Researcher: The target is a copper-binding protein from Gammaproteobacteria: MRLLVLLSMITLLSACSTPLKPINNGHGTTEGIMGETIQEVSAYGLITQVAAEEGLVNIKHGPIPELNWAPMLMTFRVSESLSLEPFKAGDKVSFILELDEKGLHRLKYVEIRK

The starting minibinder is: PSFAEQAYRIRDKMENATSDKERDRVFDEFMELMKRYFPEFDEFSSRPDYSAAELYDFVLEKVGSGLMNAFSNPFMYYAKKRSQ

The two are predicted to dock like this:
Amino acid sequence: MRLLVLLSMITLLSACSTPLKPINNGHGTTEGIMGETIQEVSAYGLITQVAAEEGLVNIKHGPIPELNWAPMLMTFRVSESLSLEPFKAGDKVSFILELDEKGLHRLKYVEIRK
Amino acid sequence: PSFAEQAYRIRDKMENATSDKERDRVFDEFMELMKRYFPEFDEFSSRPDYSAAELYDFVLEKVGSGLMNAFSNPFMYYAKKRSQ
Repeated sequence: MRLLVLLSMITLLSACSTPLKPINNGHGTTEGIMGETIQEVSAYGLITQVAAEEGLVNIKHGPIPELNWAPMLMTFRVSESLSLEPFKAGDKVSFILELDEKGLHRLKYVEIRK
Repeated sequence: PSFAEQAYRIRDKMENATSDKERDRVFDEFMELMKRYFPEFDEFSSRPDYSAAELYDFVLEKVGSGLMNAFSNPFMYYAKKRSQ
């Protein structure tokens, strides 16, 4: 009964999926919503805020033509292997985004630029 | 107004806010926007201890990478509030 209510609210997308539920529906995990990486793009920007305990960073980035993204301020969640503890507001960085088949993203790599 | 227009308005309000009381009100607007467009957000947000990272992933999955720039201010505000 309760699953049917949840399915009606959530199943706009998942009810049209394969008969076997995707294995990758791990709620509460960092990698739970990401599928296989199909694209990586490089960019640069200025870190404006860091929430290291949450694995979130705001970056005012330059253009990312591969994605048709103009320069903008964006929050990124890091992949599980990347720690934000070395970084702070004001750092100029180069970074790599990974994207999956659905276009969902994670920050895979960050380094300080000189 | 469209969902995207409302989201960008919330971003701008958060950026221009001058007090935490105002930021709290704007964050409530963000929460109500999400509940209006995504009914399953109501159950998610009723959990007593969802993280900023979990909120981020919920929104990313629902709106996709191309609209995430509208939400950068709410996420970081919530992350900072949780670290108190």

Modeller: Every structure and binding outcome here is predicted by computation, and none is measured.

Researcher: What does S65N do in the binder?

Modeller: The modelled interface improves. In this loop, asparagine keeps serine's contact with target W69 and its hydrogen bonds to target H105 and the G103 backbone. Binder Y56 loses its bond to H105, but binder S72 gains bonds to target N58 and L73, so the benefit may be indirect. This mutant becomes the incumbent.

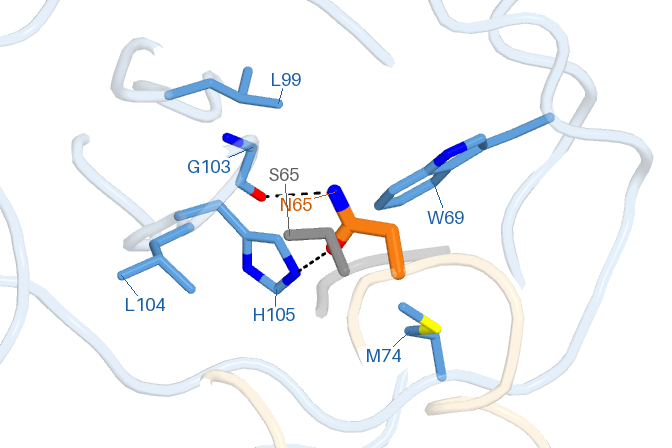
S65N near target W69, G103 and H105, with the old side chain gray, the new one orange and target residues blue. These views use one predicted model apiece and draw its polar contacts as dashes; the text follows the consensus of the predictions, so the two can differ.

Researcher: And S45M/S72Q?

Modeller: The pair is predicted to be very damaging. Position 45 makes no steady contact either way. Binder S72, in helix 5, hydrogen-bonds to the backbone of target L73 and T75 through its small side chain. Glutamine loses those bonds and the contact with target M74, perhaps because it is too long for the gap.

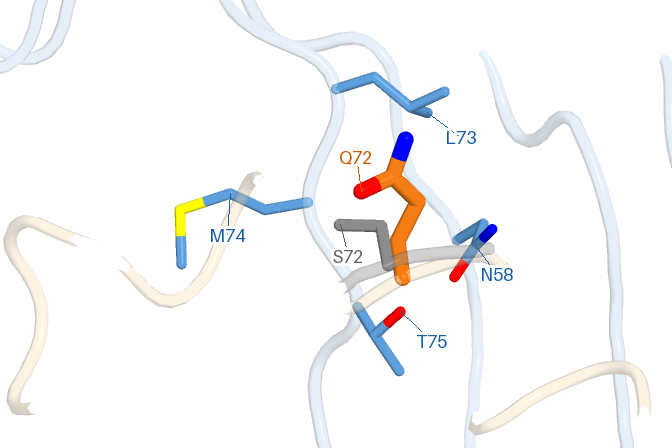
S72Q beside target N58, L73, M74 and T75.

Researcher: What about E43D/D57P?

Modeller: The modelled interface deteriorates sharply. Position 43 hardly reaches the target, but binder D57 forms salt bridges with target R77 and R106. Proline loses both, and the binder shifts. Removing the charge and straining helix 4 are both plausible causes.

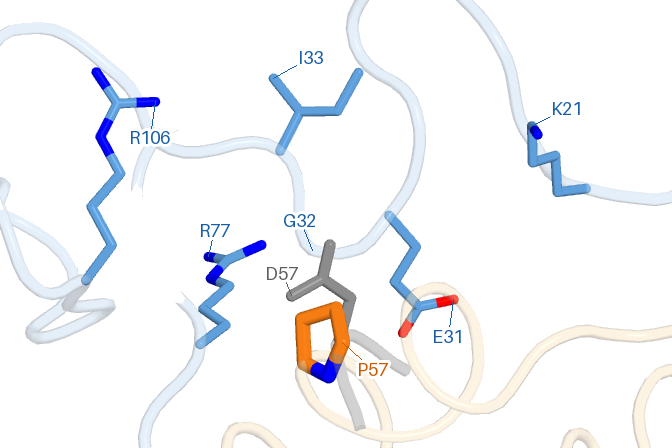
D57P near target G32, I33, R77 and R106.

Researcher: How does F75Y fare?

Modeller: It is predicted to be damaging. Both rings rest against target T75, and the added hydroxyl gains no hydrogen bond to the target. Binder M76 trades target V57 for V50 and A51, but the contacts offer no clear explanation.

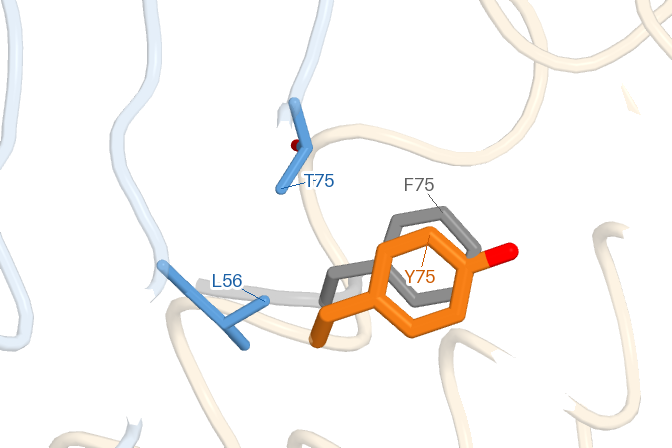
F75Y with target L56 and T75.

Researcher: And M76T?

Modeller: This change is predicted to be highly damaging. Binder M76 lies across target Q49, L56, V57 and N58. Threonine hydrogen-bonds to Q49 and N58, but loses V57, and the pose moves. Polar bonds seem a poor substitute for methionine's nonpolar reach across these strands.

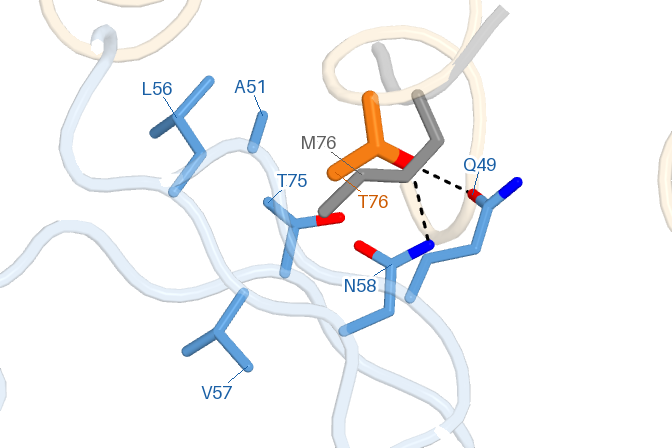
M76T among target Q49, L56, V57 and N58.

Researcher: What happens with A53G/Y56M?

Modeller: The modelled interface deteriorates. Methionine gives up tyrosine's contact with target L56 and its hydrogen bond to the target T75 backbone. Glycine loses alanine's backbone bond to target E54, bonding to R77 instead, and may loosen helix 4. The binder shifts, and either change could be responsible.

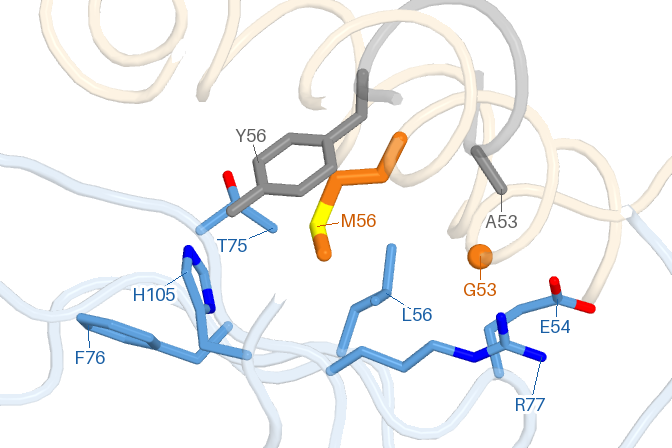
A53G/Y56M near target E54, L56, T75 and R77.

Researcher: What of R47K/S51T?

Modeller: The pair is predicted to be tolerated, with essentially no difference. Both are conservative loop changes: position 47 has no lasting contact, and either residue at 51 only grazes target E54. The incumbent stays.

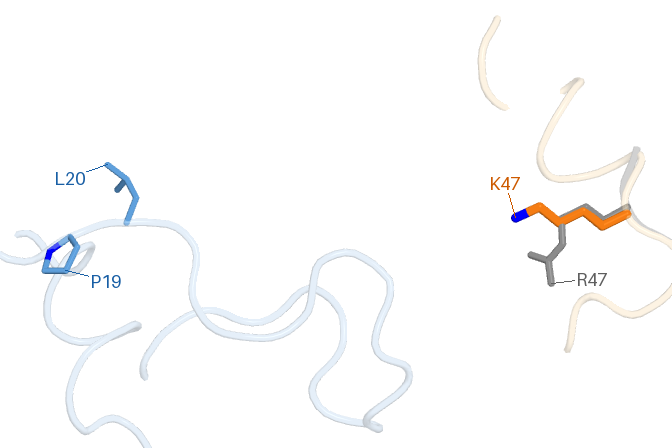
R47K with target P19 and L20.

Researcher: And E61I/M76Y?

Modeller: These are predicted to be severely damaging. Binder E61 had touched target I33, and M76 the strands around target L56, but the mutant has no reliable placement, so its contacts are unknown. Tyrosine may be too bulky at 76, though the isoleucine could also contribute.

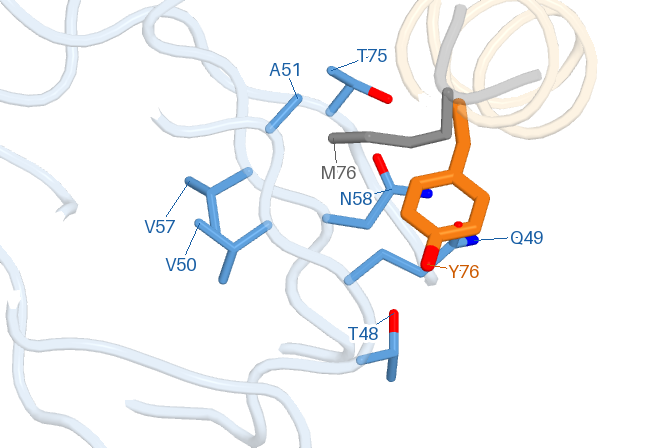
M76Y, overlaid on the incumbent's pose, near target Q49, A51, V57 and N58.

Researcher: How about S51R/Y56E?

Modeller: The modelled interface deteriorates drastically, and the binder's position is too uncertain to read contacts. Position 51 was peripheral, whereas binder Y56 covered target L56, T75, F76 and R77. A charged carboxylate probably suits that partly nonpolar patch poorly, but its effect is not isolated.

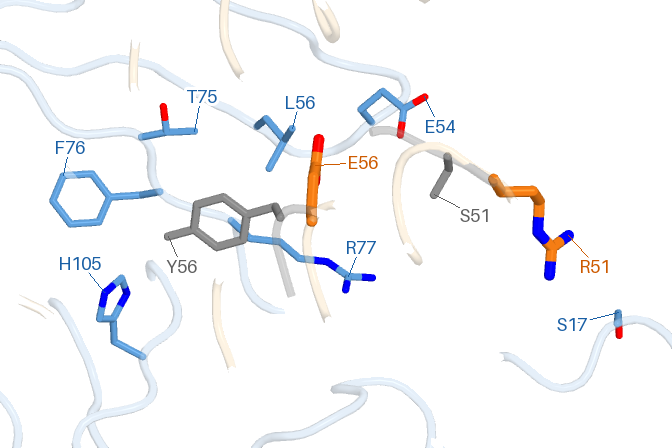
S51R/Y56E, overlaid on the incumbent's pose, near target E54, L56, T75 and R77.

Researcher: What does N65Q do?

Modeller: It is predicted to be damaging. Glutamine still touches target W69 but loses the hydrogen bonds to target G103 and H105. Serine and asparagine both make them, so the extra methylene probably carries the amide too far.

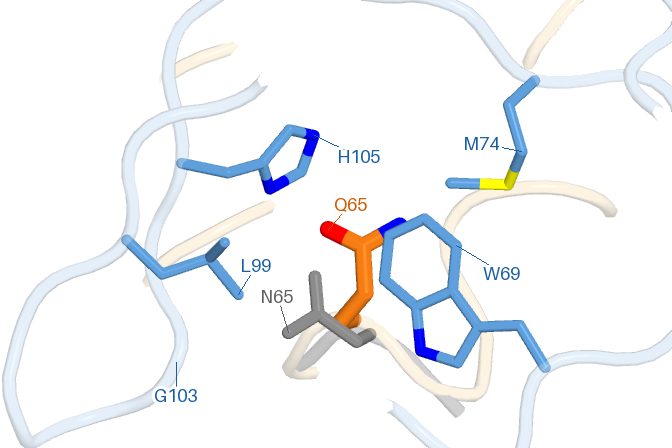
N65Q beside target W69, G103 and H105.

Researcher: And S51T/N73Q?

Modeller: The pair is predicted to be advantageous and is carried forward. Position 51 still just brushes target E54, and position 73 target Q49, N58 and L73. Binder S72 even loses hydrogen bonds, so the contacts don't explain the gain. S51T made no difference alongside R47K, which hints at N73Q without proving it.

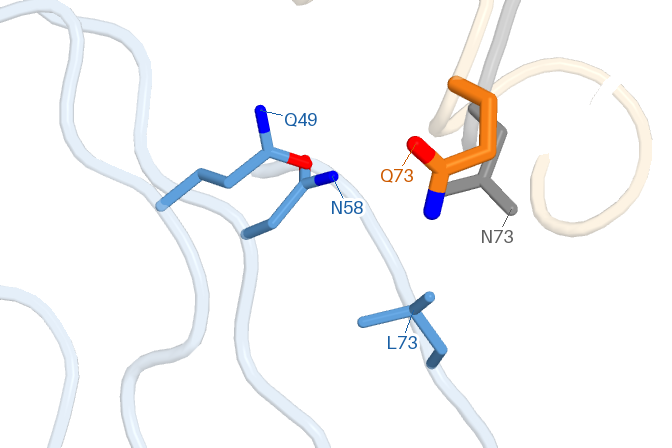
N73Q near target Q49, N58 and L73.

Researcher: What about E54R/Y56F in the binder?

Modeller: The modelled interface deteriorates. Phenylalanine keeps tyrosine's packing and adds target H105, but has no hydroxyl to bond to the target T75 backbone. The new arginine puts a positive charge near target R77. Either could account for the shifted pose, in which binder D57 and E61 leave target I33.

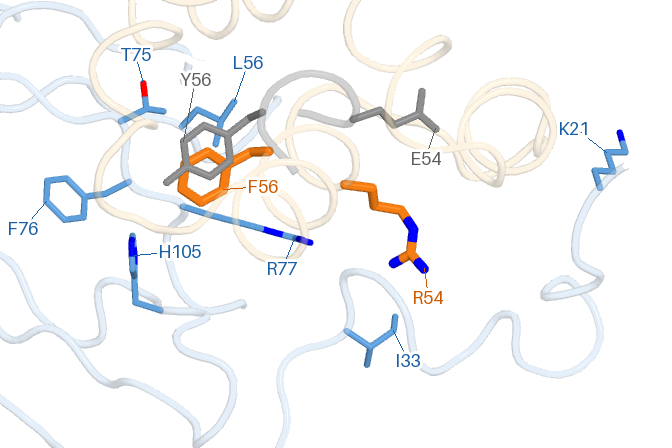
E54R/Y56F near target L56, T75, R77 and H105.

Researcher: And E54V/F58L?

Modeller: Together they are predicted to be very damaging. Neither original residue holds the target steadily, and the replacements only skim target R77 and K21. With no contacts lost, the cause is unclear, though helix 4 might be less well supported within the binder.

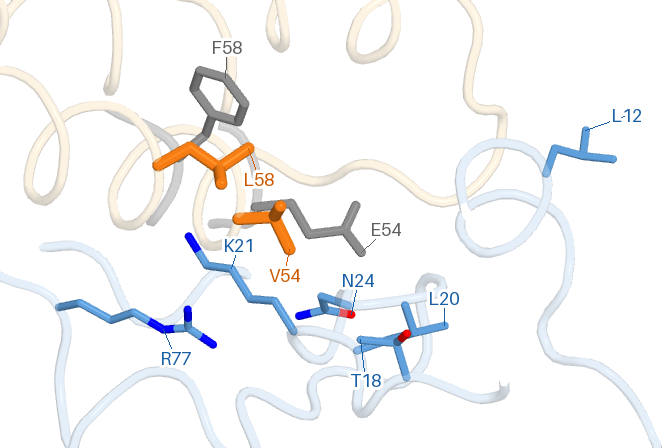
E54V/F58L near target L20, K21 and R77.

Researcher: How does Y56H/L60M fare?

Modeller: The modelled interface improves, giving a new incumbent. Histidine no longer touches target F76 and R77, but keeps L56, T75 and the hydrogen bond to the T75 backbone. Methionine, like leucine, lies against target L104 and H105, and binder E61 gains a salt bridge to target K102. A smaller ring that still bonds may suffice at 56, though neither change can be credited alone.

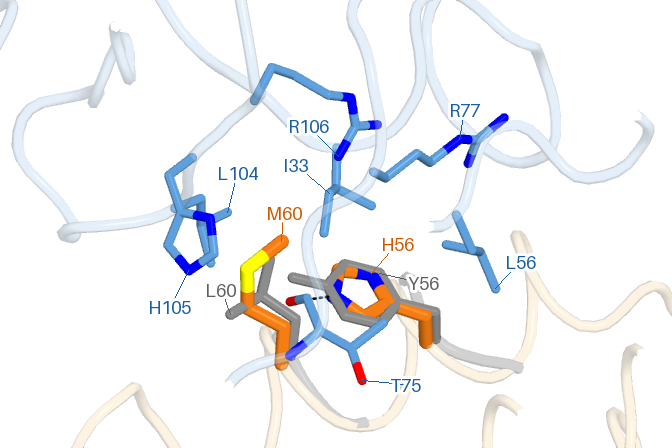
Y56H/L60M with target L56, T75, L104 and H105.

Researcher: What happens with R82Y?

Modeller: The prediction is that it is damaging. Binder R82, in helix 5, forms a salt bridge with target E54, while tyrosine finds no steady partner. The binder shifts and makes other contacts nearby, which apparently don't make up for the charge pair.

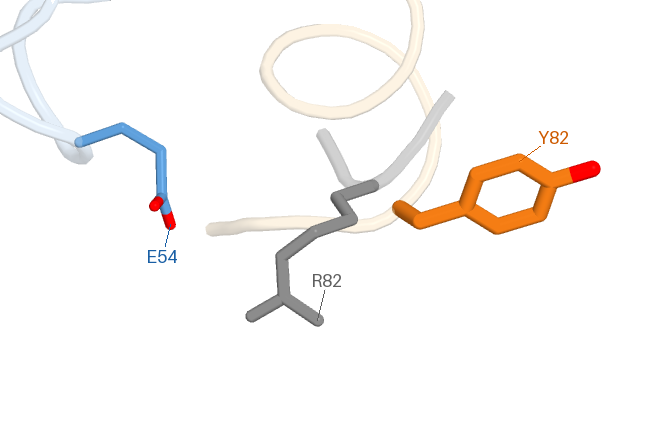
R82Y beside target E54.

Researcher: And M60Y/G66Q?

Modeller: The modelled interface deteriorates greatly. Tyrosine keeps methionine's packing and adds hydrogen bonds to target G103 and H105, while binder S72 loses its backbone bond to target T75. Position 66 has no stable contact either way. The ring may crowd the site, or the loop may need glycine's flexibility.

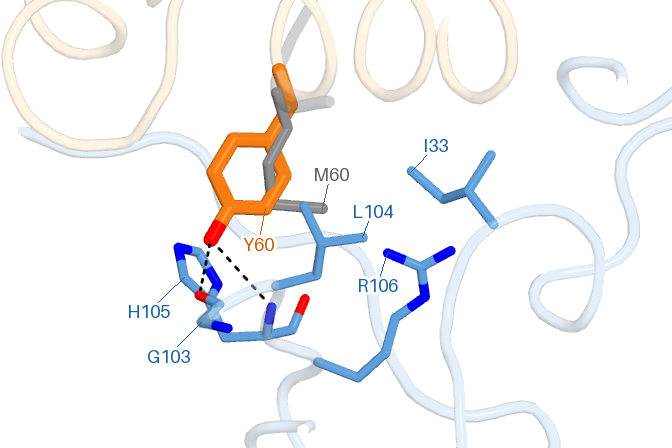
M60Y near target G103, L104 and H105.

Researcher: What about M60E/M76F?

Modeller: This pair is predicted to be strongly damaging. Glutamate gains hydrogen bonds to target H105 and a salt bridge to R106, and phenylalanine spreads onto target V50, V57 and T75. However, binder H56 and S72 both lose hydrogen bonds to T75. A partly buried charge or an oversized ring could be disturbing the fit.

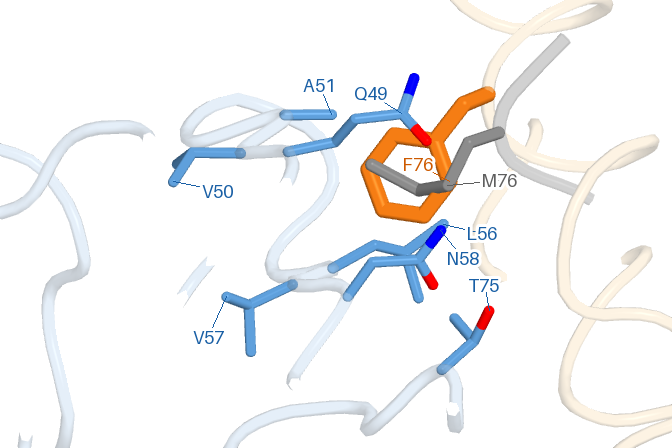
M76F among target Q49, V50, L56, V57 and T75.

Researcher: Which design is best overall?

Modeller: The incumbent carrying S51T/Y56H/L60M/N65/Q73, that is, the kept changes S65N, S51T/N73Q and Y56H/L60M. It has a confidently modelled interface and is predicted to bind far better than the start: PSFAEQAYRIRDKMENATSDKERDRVFDEFMELMKRYFPEFDEFSSRPDYTAAELHDFVMEKVGNGLMNAFSQPFMYYAKKRSQ

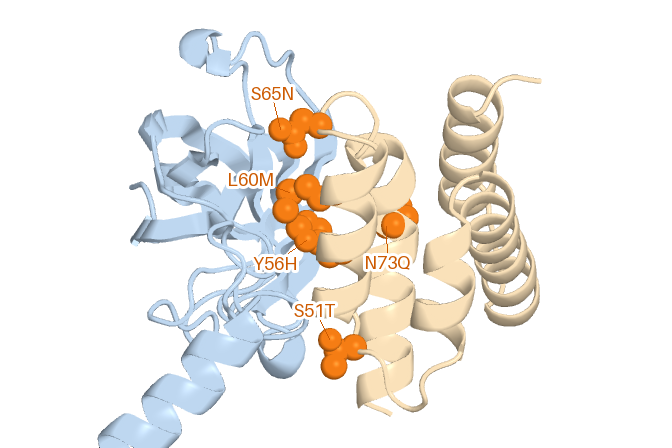
The final complex, with the target pale blue, the binder pale orange and side chains differing from the start as orange spheres.

Researcher: What does this target want from a binder?

Modeller: The predictions favor binder helices 4 and 5 lying across the target's strands. In helix 4, that means a ring at 56 that can hydrogen-bond to the target T75 backbone, aspartate at 57 facing target R77 and R106, and a flexible nonpolar residue at 60 against target L104. Binder A52 and A53 bond to target E54 through their backbone, and binder E61 pairs with target K102. In the loop, asparagine at 65 suits target G103 and H105.

In helix 5, they favor a small serine at 72, phenylalanine at 75, methionine at 76 over target L56, and arginine at 82 opposite target E54. They argue against lengthening 65 to glutamine, adding a hydroxyl at 75, putting threonine at 76 or replacing R82 with tyrosine. From paired changes, and so less certainly, they also disfavor proline at 57, glutamine at 72, acids at 56 or 60, and aromatic rings at 60 or 76.